A minibinder against a bacterial FMN-binding domain-containing protein

The starting design is a 71-residue helical minibinder that sits against an FMN-binding domain-containing protein from bacteria, touching it mainly through its third helix and the loop before it.

Target sequence: MKTSPWALIPLAVISTSAHATAYLTVEQAQRTIFPGATFAATGQPNVWRTSNGGVFVVDRVVGKHEFITMAVGINANGSVKQIEIMDYRESYGYEVRDAAWRAQFVGKTANSQLELNADIKNISGATLSSKHVTDGVKRILRKYESSLKGG

Starting binder sequence: PLSNPELLARSRASVAYIRAYFATGDPALREEFLERFGFDIEDLSLEDAELYEREDEPHAAIVARRERERQ

The two are predicted to dock like this:
């Protein structure tokens, strides 16, 4: 239980058995967030430039027991186009996938508050996941703001 | 996949590590947390320890507690 070696390798084992828990592939998230756009590889495997001048980022945040994988689309002007939850493996907190909740991120920028109970409403019973997704979006926006603006 | 008692035990252990790490700064706790849970403890906070405990309650109990807190 505590120092077990296979607790250290659950990703490899769980990945082979957890295919059914993934909601969206990268390509599906790309088409959902930027319908009709094309995506060019960058020097970072989790980041693409979009044909309309934006950025598409796949990243993960800590959940309670498992990582949450998300996609963030950023318009050329530095605002969020939309986010998607691509993989969520826990019994609680999956409500962060709700379209209405995700819509709150549309238009947010690196200068937005991006805090629960301020500009992002919490989800009762999913506060930890809501907090970490929100914090992750803020981190991603700050990281890629200078790339979009030339720095 | 872990059973519910195992998830609860894992959650309680996570809380203990988080509180001890942020009280002491001991790098051994950070290394142990990464080995045991797969997360970097620096990606978490003391607020997260509180949220772990709150979300370990049954969902119905969480809803009832929030209603009392509004009153």
């Amino acid at each position: 239980m505590k120092t077990s070696p296979w607790a250290l390798i659950p990703l490899a084992v769980i990945s082979t058995s957890a295919h059914a828990t993934a909601y969206l592939t990268v390509e599906q998230a790309q088409r959902t967030i930027f319908p009709g756009a094309t995506f060019a590889a960058t020097g970072q495997p989790n980041v693409w430039r979009t044909s309309n001048g934006g950025v598409f980022v796949v990243d993960r945040v800590v959940g309670k027991h498992e990582f949450i994988t998300m996609a963030v689309g950023i318009n050329a002007n530095g605002s969020v186009k939309q986010i998607e939850i691509m993989d969520y493996r826990e019994s609680y907190g999956y409500e962060v996938r709700d379209a209405a909740w995700r819509a709150q991120f549309v238009g947010k920028t690196a200068n937005s508050q991006l805090e629960l109970n301020a500009d992002i409403k919490n989800i009762s019973g999913a506060t930890l996941s809501s907090k970490h997704v929100t914090d992750g979006v803020k981190r991603i926006l700050r990281k890629y703001e200078s790339s979009l603006k030339g720095g | 996949p872990l059973s519910n008692p195992e998830l609860l035990a894992r959650s309680r252990a996570s809380v203990a590590y988080i509180r001890a790490y942020f009280a002491t700064g001991d790098p051994a706790l950070r290394e142990e947390f990464l080995e045991r849970f797969g997360f970097d403890i620096e990606d978490l906070s003391l607020e997260d320890a509180e949220l772990y405990e709150r979300e370990d309650e049954p969902h119905a109990a969480i809803v009832a507690r929030r209603e009392r807190e509004r009153q």

The binder's Leu7 and Arg10, in helix 1, meet target His65, while its loop residues Phe39 and Leu44 rest on the target stretch from Val62 to Phe67. Helix 3 faces target Lys64 and the helical residues Thr127, Leu128, Lys131 and His132. All structures and binding outcomes here are computed, not measured. Each mutation is made in the binder and compared with the template, the best design up to that point.

The mutation p.Phe39Tyr, in the binder's loop, has a roughly neutral influence on predicted binding. Phenylalanine lies along target residues Val62 to Phe67, whereas tyrosine touches only the ends of that stretch. The pose shifts, and new contacts, including a hydrogen bond from the binder's Gly38 backbone to target Arg60, may compensate. The template keeps Phe39.

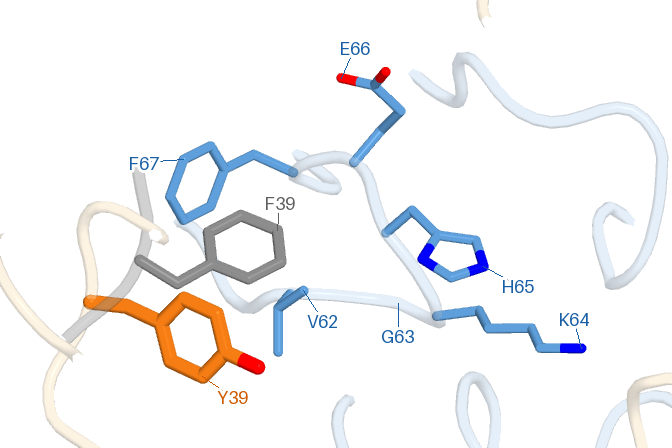
The site of p.Phe39Tyr, with the old side chain gray, the new one orange and target residues Val62 to Phe67 blue. Each close-up shows one of several predicted models, with close polar atoms joined by dashes; some don't hold up in repeat predictions, and the text doesn't count them.

Set against the template, p.Asp56Gln is predicted to underperform by a wide margin. Asp56, in helix 3, forms a salt bridge with target Lys64, and the mutant cannot be placed reliably on the target. Glutamine is polar but longer and uncharged, which suggests that the charge pairing matters.

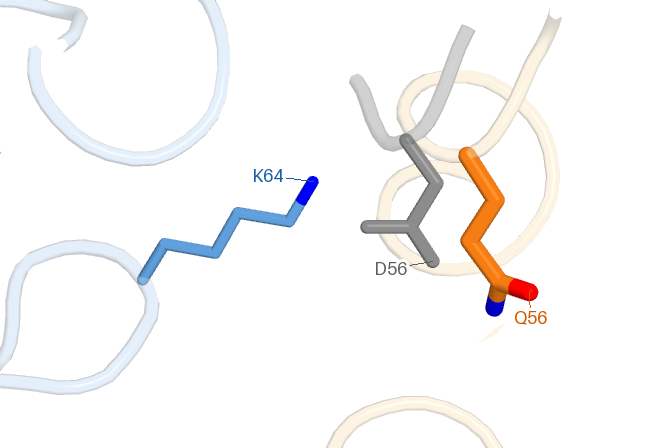
The mutation p.Asp56Gln beside target Lys64.

What p.Asp48Gly produces is far weaker predicted binding. From helix 3, Asp48 makes a salt bridge to target Lys131 and a hydrogen bond to target His132. Glycine has no side chain for either and may also loosen the helix. No dependable complex emerges, and Asp48 stays.

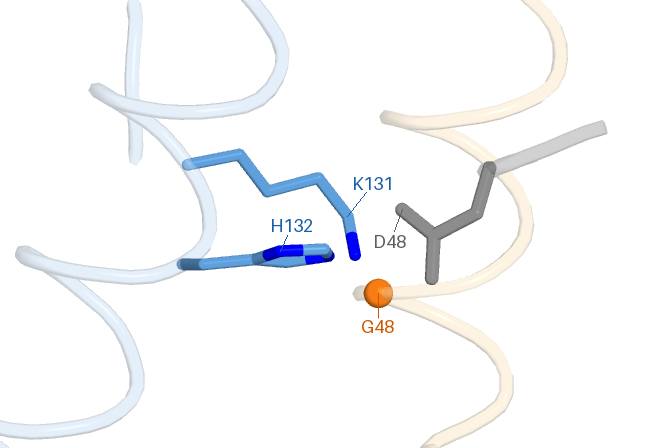
The p.Asp48Gly mutant laid onto the template's pose, with target Lys131 and His132.

For this binder, p.Val63Glu helps predicted binding. Valine, late in helix 3, has no consistent partner, but the longer glutamate hydrogen-bonds to target Tyr92. A carboxylate is a good acceptor for a tyrosine hydroxyl, and this gain apparently outweighs the loss of contact between binder Leu44 and target Val62. The mutant becomes the template.

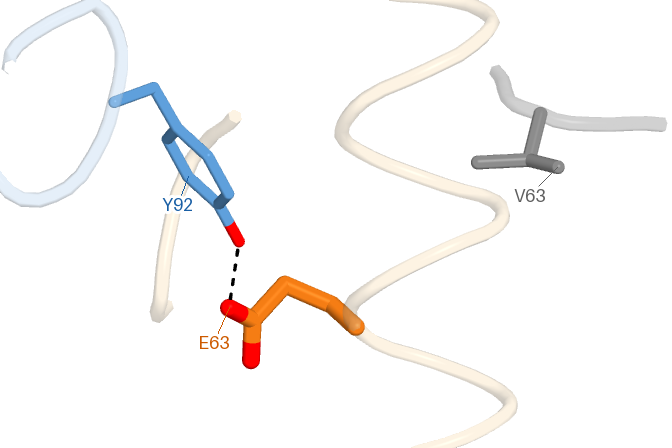
The mutation p.Val63Glu near target Tyr92, with the old binder laid onto the new pose.

Within helix 3, p.Tyr52Asp strongly disfavors modelled binding. Tyr52 lies against target Lys64 and Leu128 and hydrogen-bonds to the backbone of that lysine. With aspartate the binder's placement becomes uncertain, probably because a short, charged side chain supplies neither the ring's surface nor its reach. The template is unchanged.

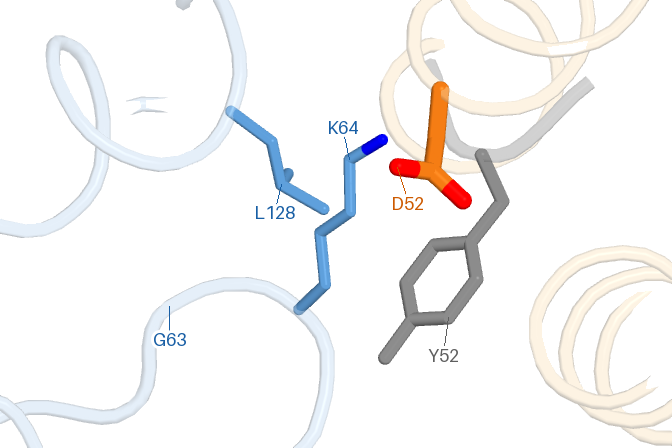
The site of p.Tyr52Asp among target Gly63, Lys64 and Leu128.

The p.Glu55Ile mutant falls far below the template in predicted binding. Glu55, also in helix 3, touches target Ala126 and Thr127 and hydrogen-bonds to the backbone of target Thr127 and Leu128. Backbone amides near the start of a helix are natural partners for a carboxylate. Isoleucine's side chain cannot accept such bonds, which may be why no convincing pose is found.

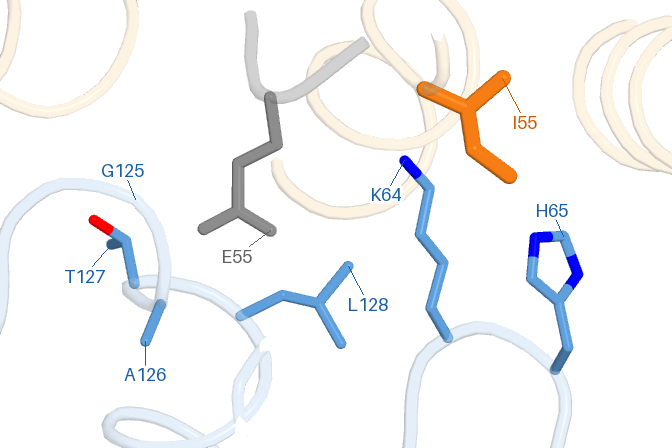
The p.Glu55Ile mutant laid onto the template's pose, with target Lys64, His65 and Gly125 to Leu128.

The expected result of p.Glu63Arg is weaker binding. Arginine rests against target Tyr92 but lacks the glutamate's hydrogen bond. Elsewhere, binder Leu44 regains target Val62 and binder Glu55 loses target Ala126. Simple contact with the tyrosine seems to be worth less than bonding to it, and Glu63 is retained.

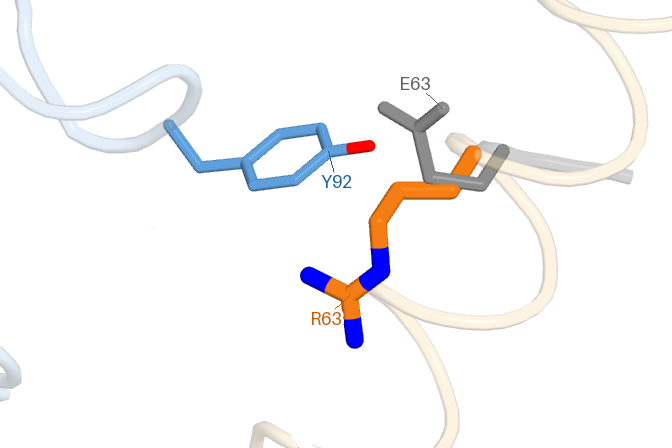
The mutation p.Glu63Arg beside target Tyr92, with the old binder laid onto the new pose.

In this design, p.Pro58His is predicted to help binding. Proline makes no lasting contact, whereas histidine lies against target Gly125, and binder Asp48 now also touches target Leu128. Removing a proline from helix 3 restores a backbone amide, so a more regular helix could contribute alongside the new contacts. This mutant is carried forward as the template.

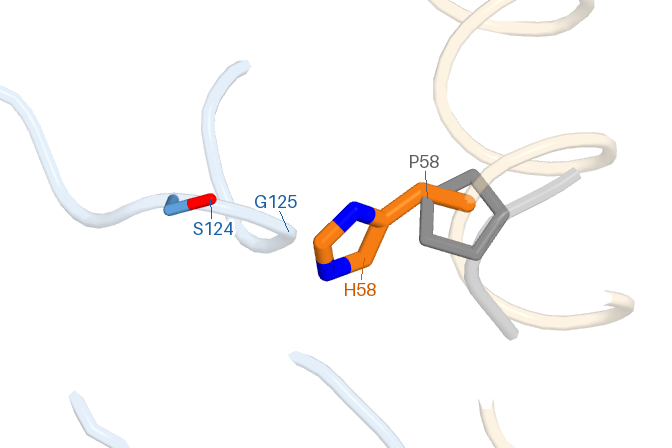
The site of p.Pro58His next to target Ser124 and Gly125.

At the binding surface, p.Asp48Thr heavily disfavors computed binding. The aspartate engages target Leu128, Lys131 and His132, but the threonine mutant has no trustworthy pose. A neutral hydroxyl cannot replace a salt bridge, and a side chain branched near the backbone may suit the helix poorly. Asp48 remains.

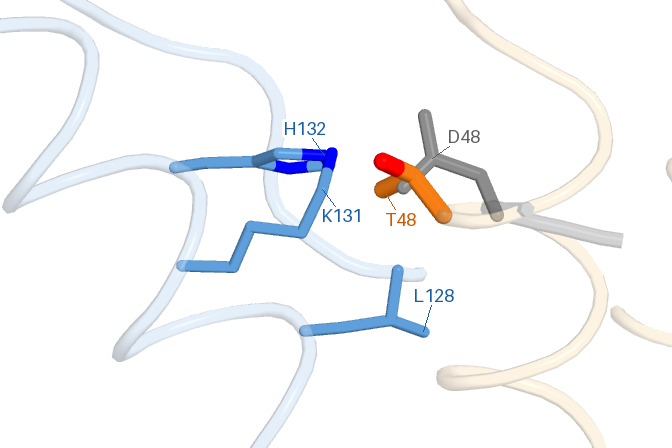
The p.Asp48Thr mutant laid onto the template's pose, with target Leu128, Lys131 and His132.

Compared with the template, p.Ser14Met is predicted to perform better. Serine, in helix 1, has no regular target contact, and methionine only grazes target Lys64 and His65. Binder Arg10 gains a hydrogen bond to the target His65 backbone, and binder Ser45 gains one to target Lys131, while binder Phe39 and Glu47 give up some packing. The benefit may therefore be indirect, since the methionine's own contacts explain little. Met14 joins the template.

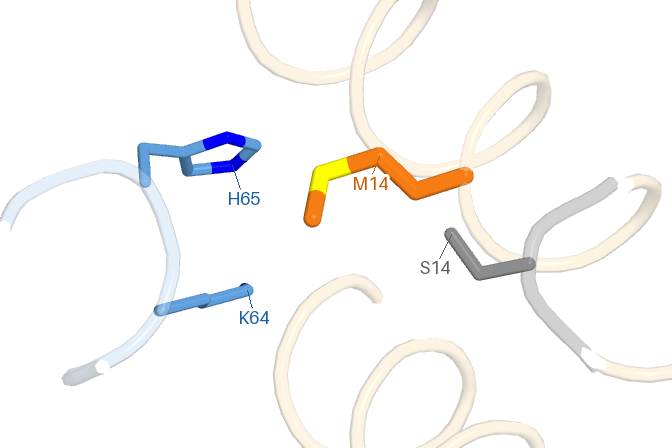
The mutation p.Ser14Met near target Lys64 and His65.

What p.Glu55Val yields is much weaker modelled binding. The glutamate's hydrogen bonds to the backbone of target Thr127 and Leu128 are beyond a hydrocarbon side chain, and the mutant finds no well-defined position. Valine echoes isoleucine, suggesting that this site needs a hydrogen-bond acceptor.

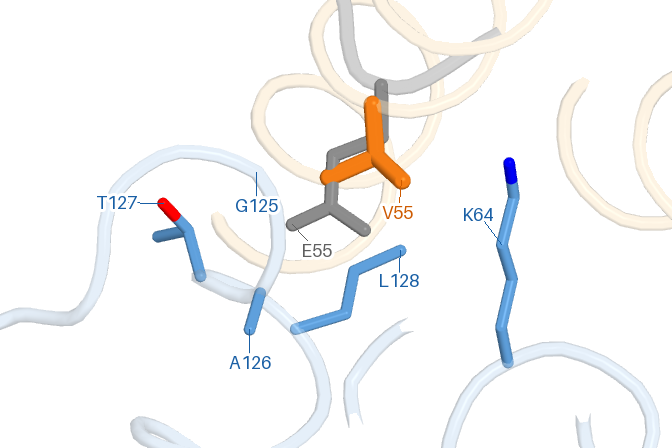
The p.Glu55Val mutant laid onto the template's pose, with target Lys64 and Gly125 to Leu128.

For this binder, p.Glu55Asp is predicted to be about binding-neutral. Aspartate preserves the bonds to the backbone of target Thr127 and Leu128, adds one to the threonine's side chain, and shifts its packing toward target Gly125. Binder His58 picks up target Ser124, while binder Ser45 loses its bond to target Lys131. The carboxylate appears to matter more than the length of its tether. The template keeps Glu55.

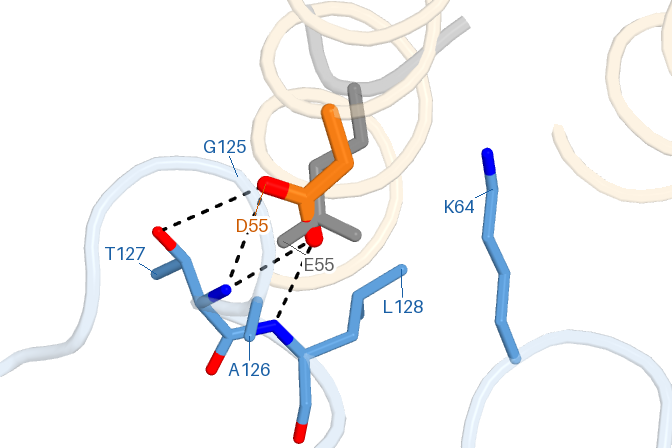
The site of p.Glu55Asp, with target Lys64 and Gly125 to Leu128.

In the loop before helix 3, p.Leu44Gly disfavors predicted binding. In the current template the leucine leans on target Val62, while glycine merely brushes target His132. Lost hydrophobic contact and a more flexible loop are both plausible costs, and the leucine is kept.

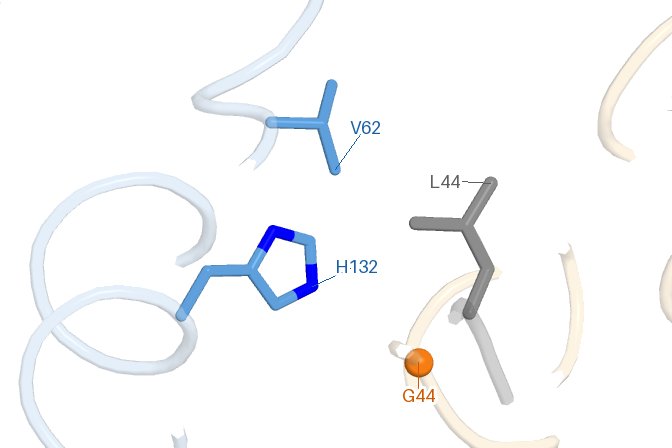
The mutation p.Leu44Gly, with target Val62 and His132.

The p.Asp56Trp mutant greatly underperforms the template in the prediction. The salt bridge to target Lys64 disappears, and tryptophan, for all its size, finds no stable contact. Binder Phe39 and Leu44 also lose packing, although binder Ser11 gains a hydrogen bond to target His65. As with glutamine, the missing negative charge is the likely cause.

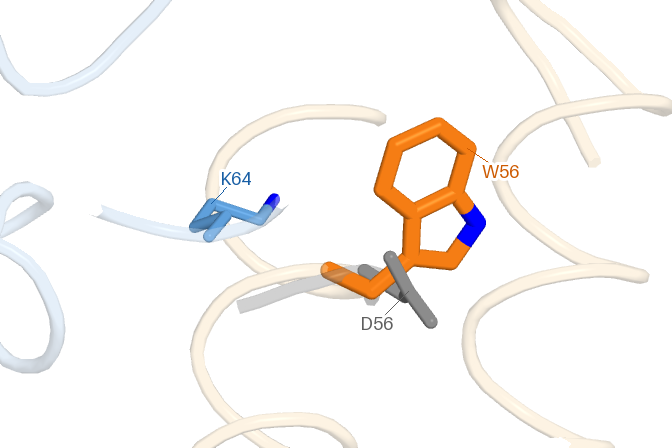
The mutation p.Asp56Trp beside target Lys64.

The computed effect of p.Asp48Gln is far weaker binding. Aspartate pairs with target Lys131 and bonds to target His132, whereas glutamine leaves the complex without a reliable arrangement. Its amide could in principle still form a hydrogen bond, so this result, with those for glycine and threonine, points to a need for charge, perhaps also for aspartate's geometry.

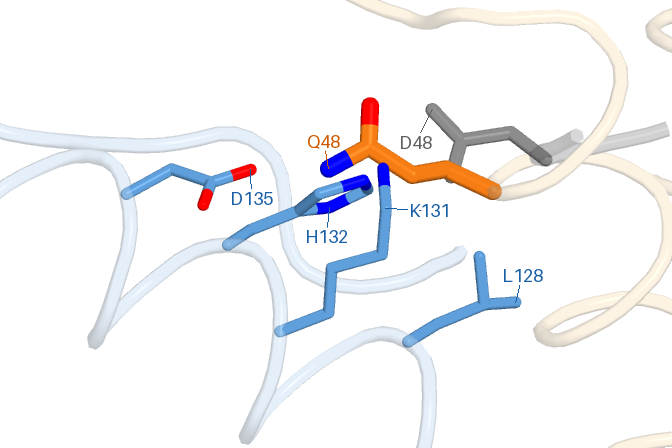
The p.Asp48Gln mutant laid onto the template's pose, with target Leu128, Lys131, His132 and Asp135.

On the template that now carries Met14 and His58, p.Tyr52Asp again severely hinders predicted binding. This time the binder adopts a different pose, in which aspartate forms a salt bridge with target Lys64 and touches target Leu128. The new ion pair apparently cannot make up for the aromatic ring and its hydrogen bond to the lysine's backbone. Tyr52 stays.

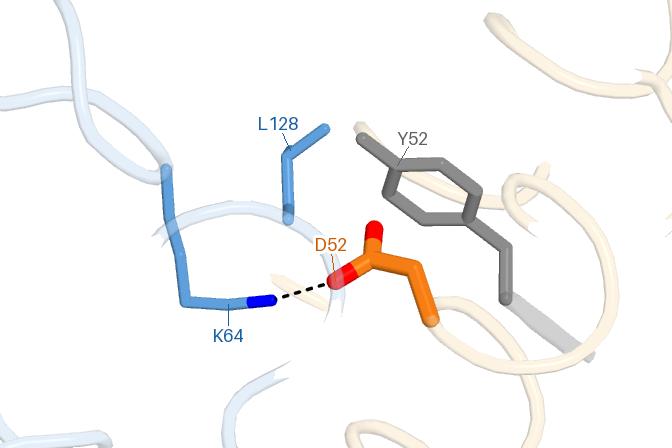
The mutation p.Tyr52Asp with target Lys64 and Leu128, the old binder laid onto the new pose.

The best design overall is p.Ser14Met + p.Pro58His + p.Val63Glu. Its predicted binding is far better than that of the starting design, and its interface is modelled with confidence.

Final binder sequence: PLSNPELLARSRAMVAYIRAYFATGDPALREEFLERFGFDIEDLSLEDAELYEREDEHHAAIEARRERERQ

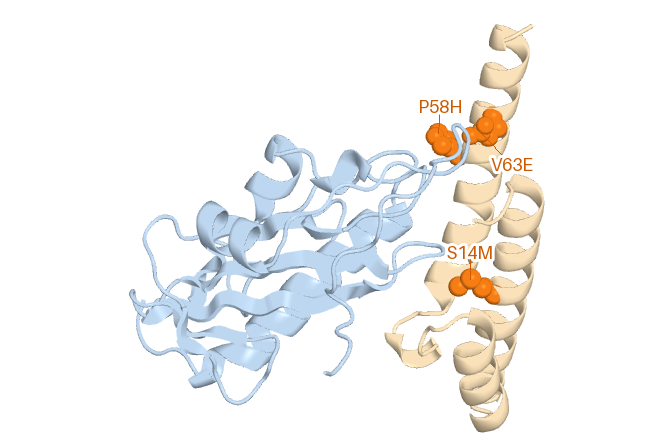
The whole final complex, with the target pale blue, the binder pale orange and the side chains that differ from the start as orange spheres.

Against this target, the predictions favor a helix that presents well-placed carboxylates around an aromatic residue. The binder does best with aspartate at 48 for target Lys131 and His132, aspartate at 56 for target Lys64, and either glutamate or aspartate at 55 for the backbone of target Thr127 and Leu128. Among them, tyrosine at 52 spans target Lys64 and Leu128.

Around that core, the favored binder residues are glutamate at 63 to bond with target Tyr92, histidine over proline at 58, and methionine over serine at 14. The loop is best served by leucine at 44 and accepts either phenylalanine or tyrosine at 39. The predictions argue against uncharged replacements at 48, 55 or 56, arginine at 63, glycine at 44, and trading the ring at 52 for aspartate, even with a target lysine within reach.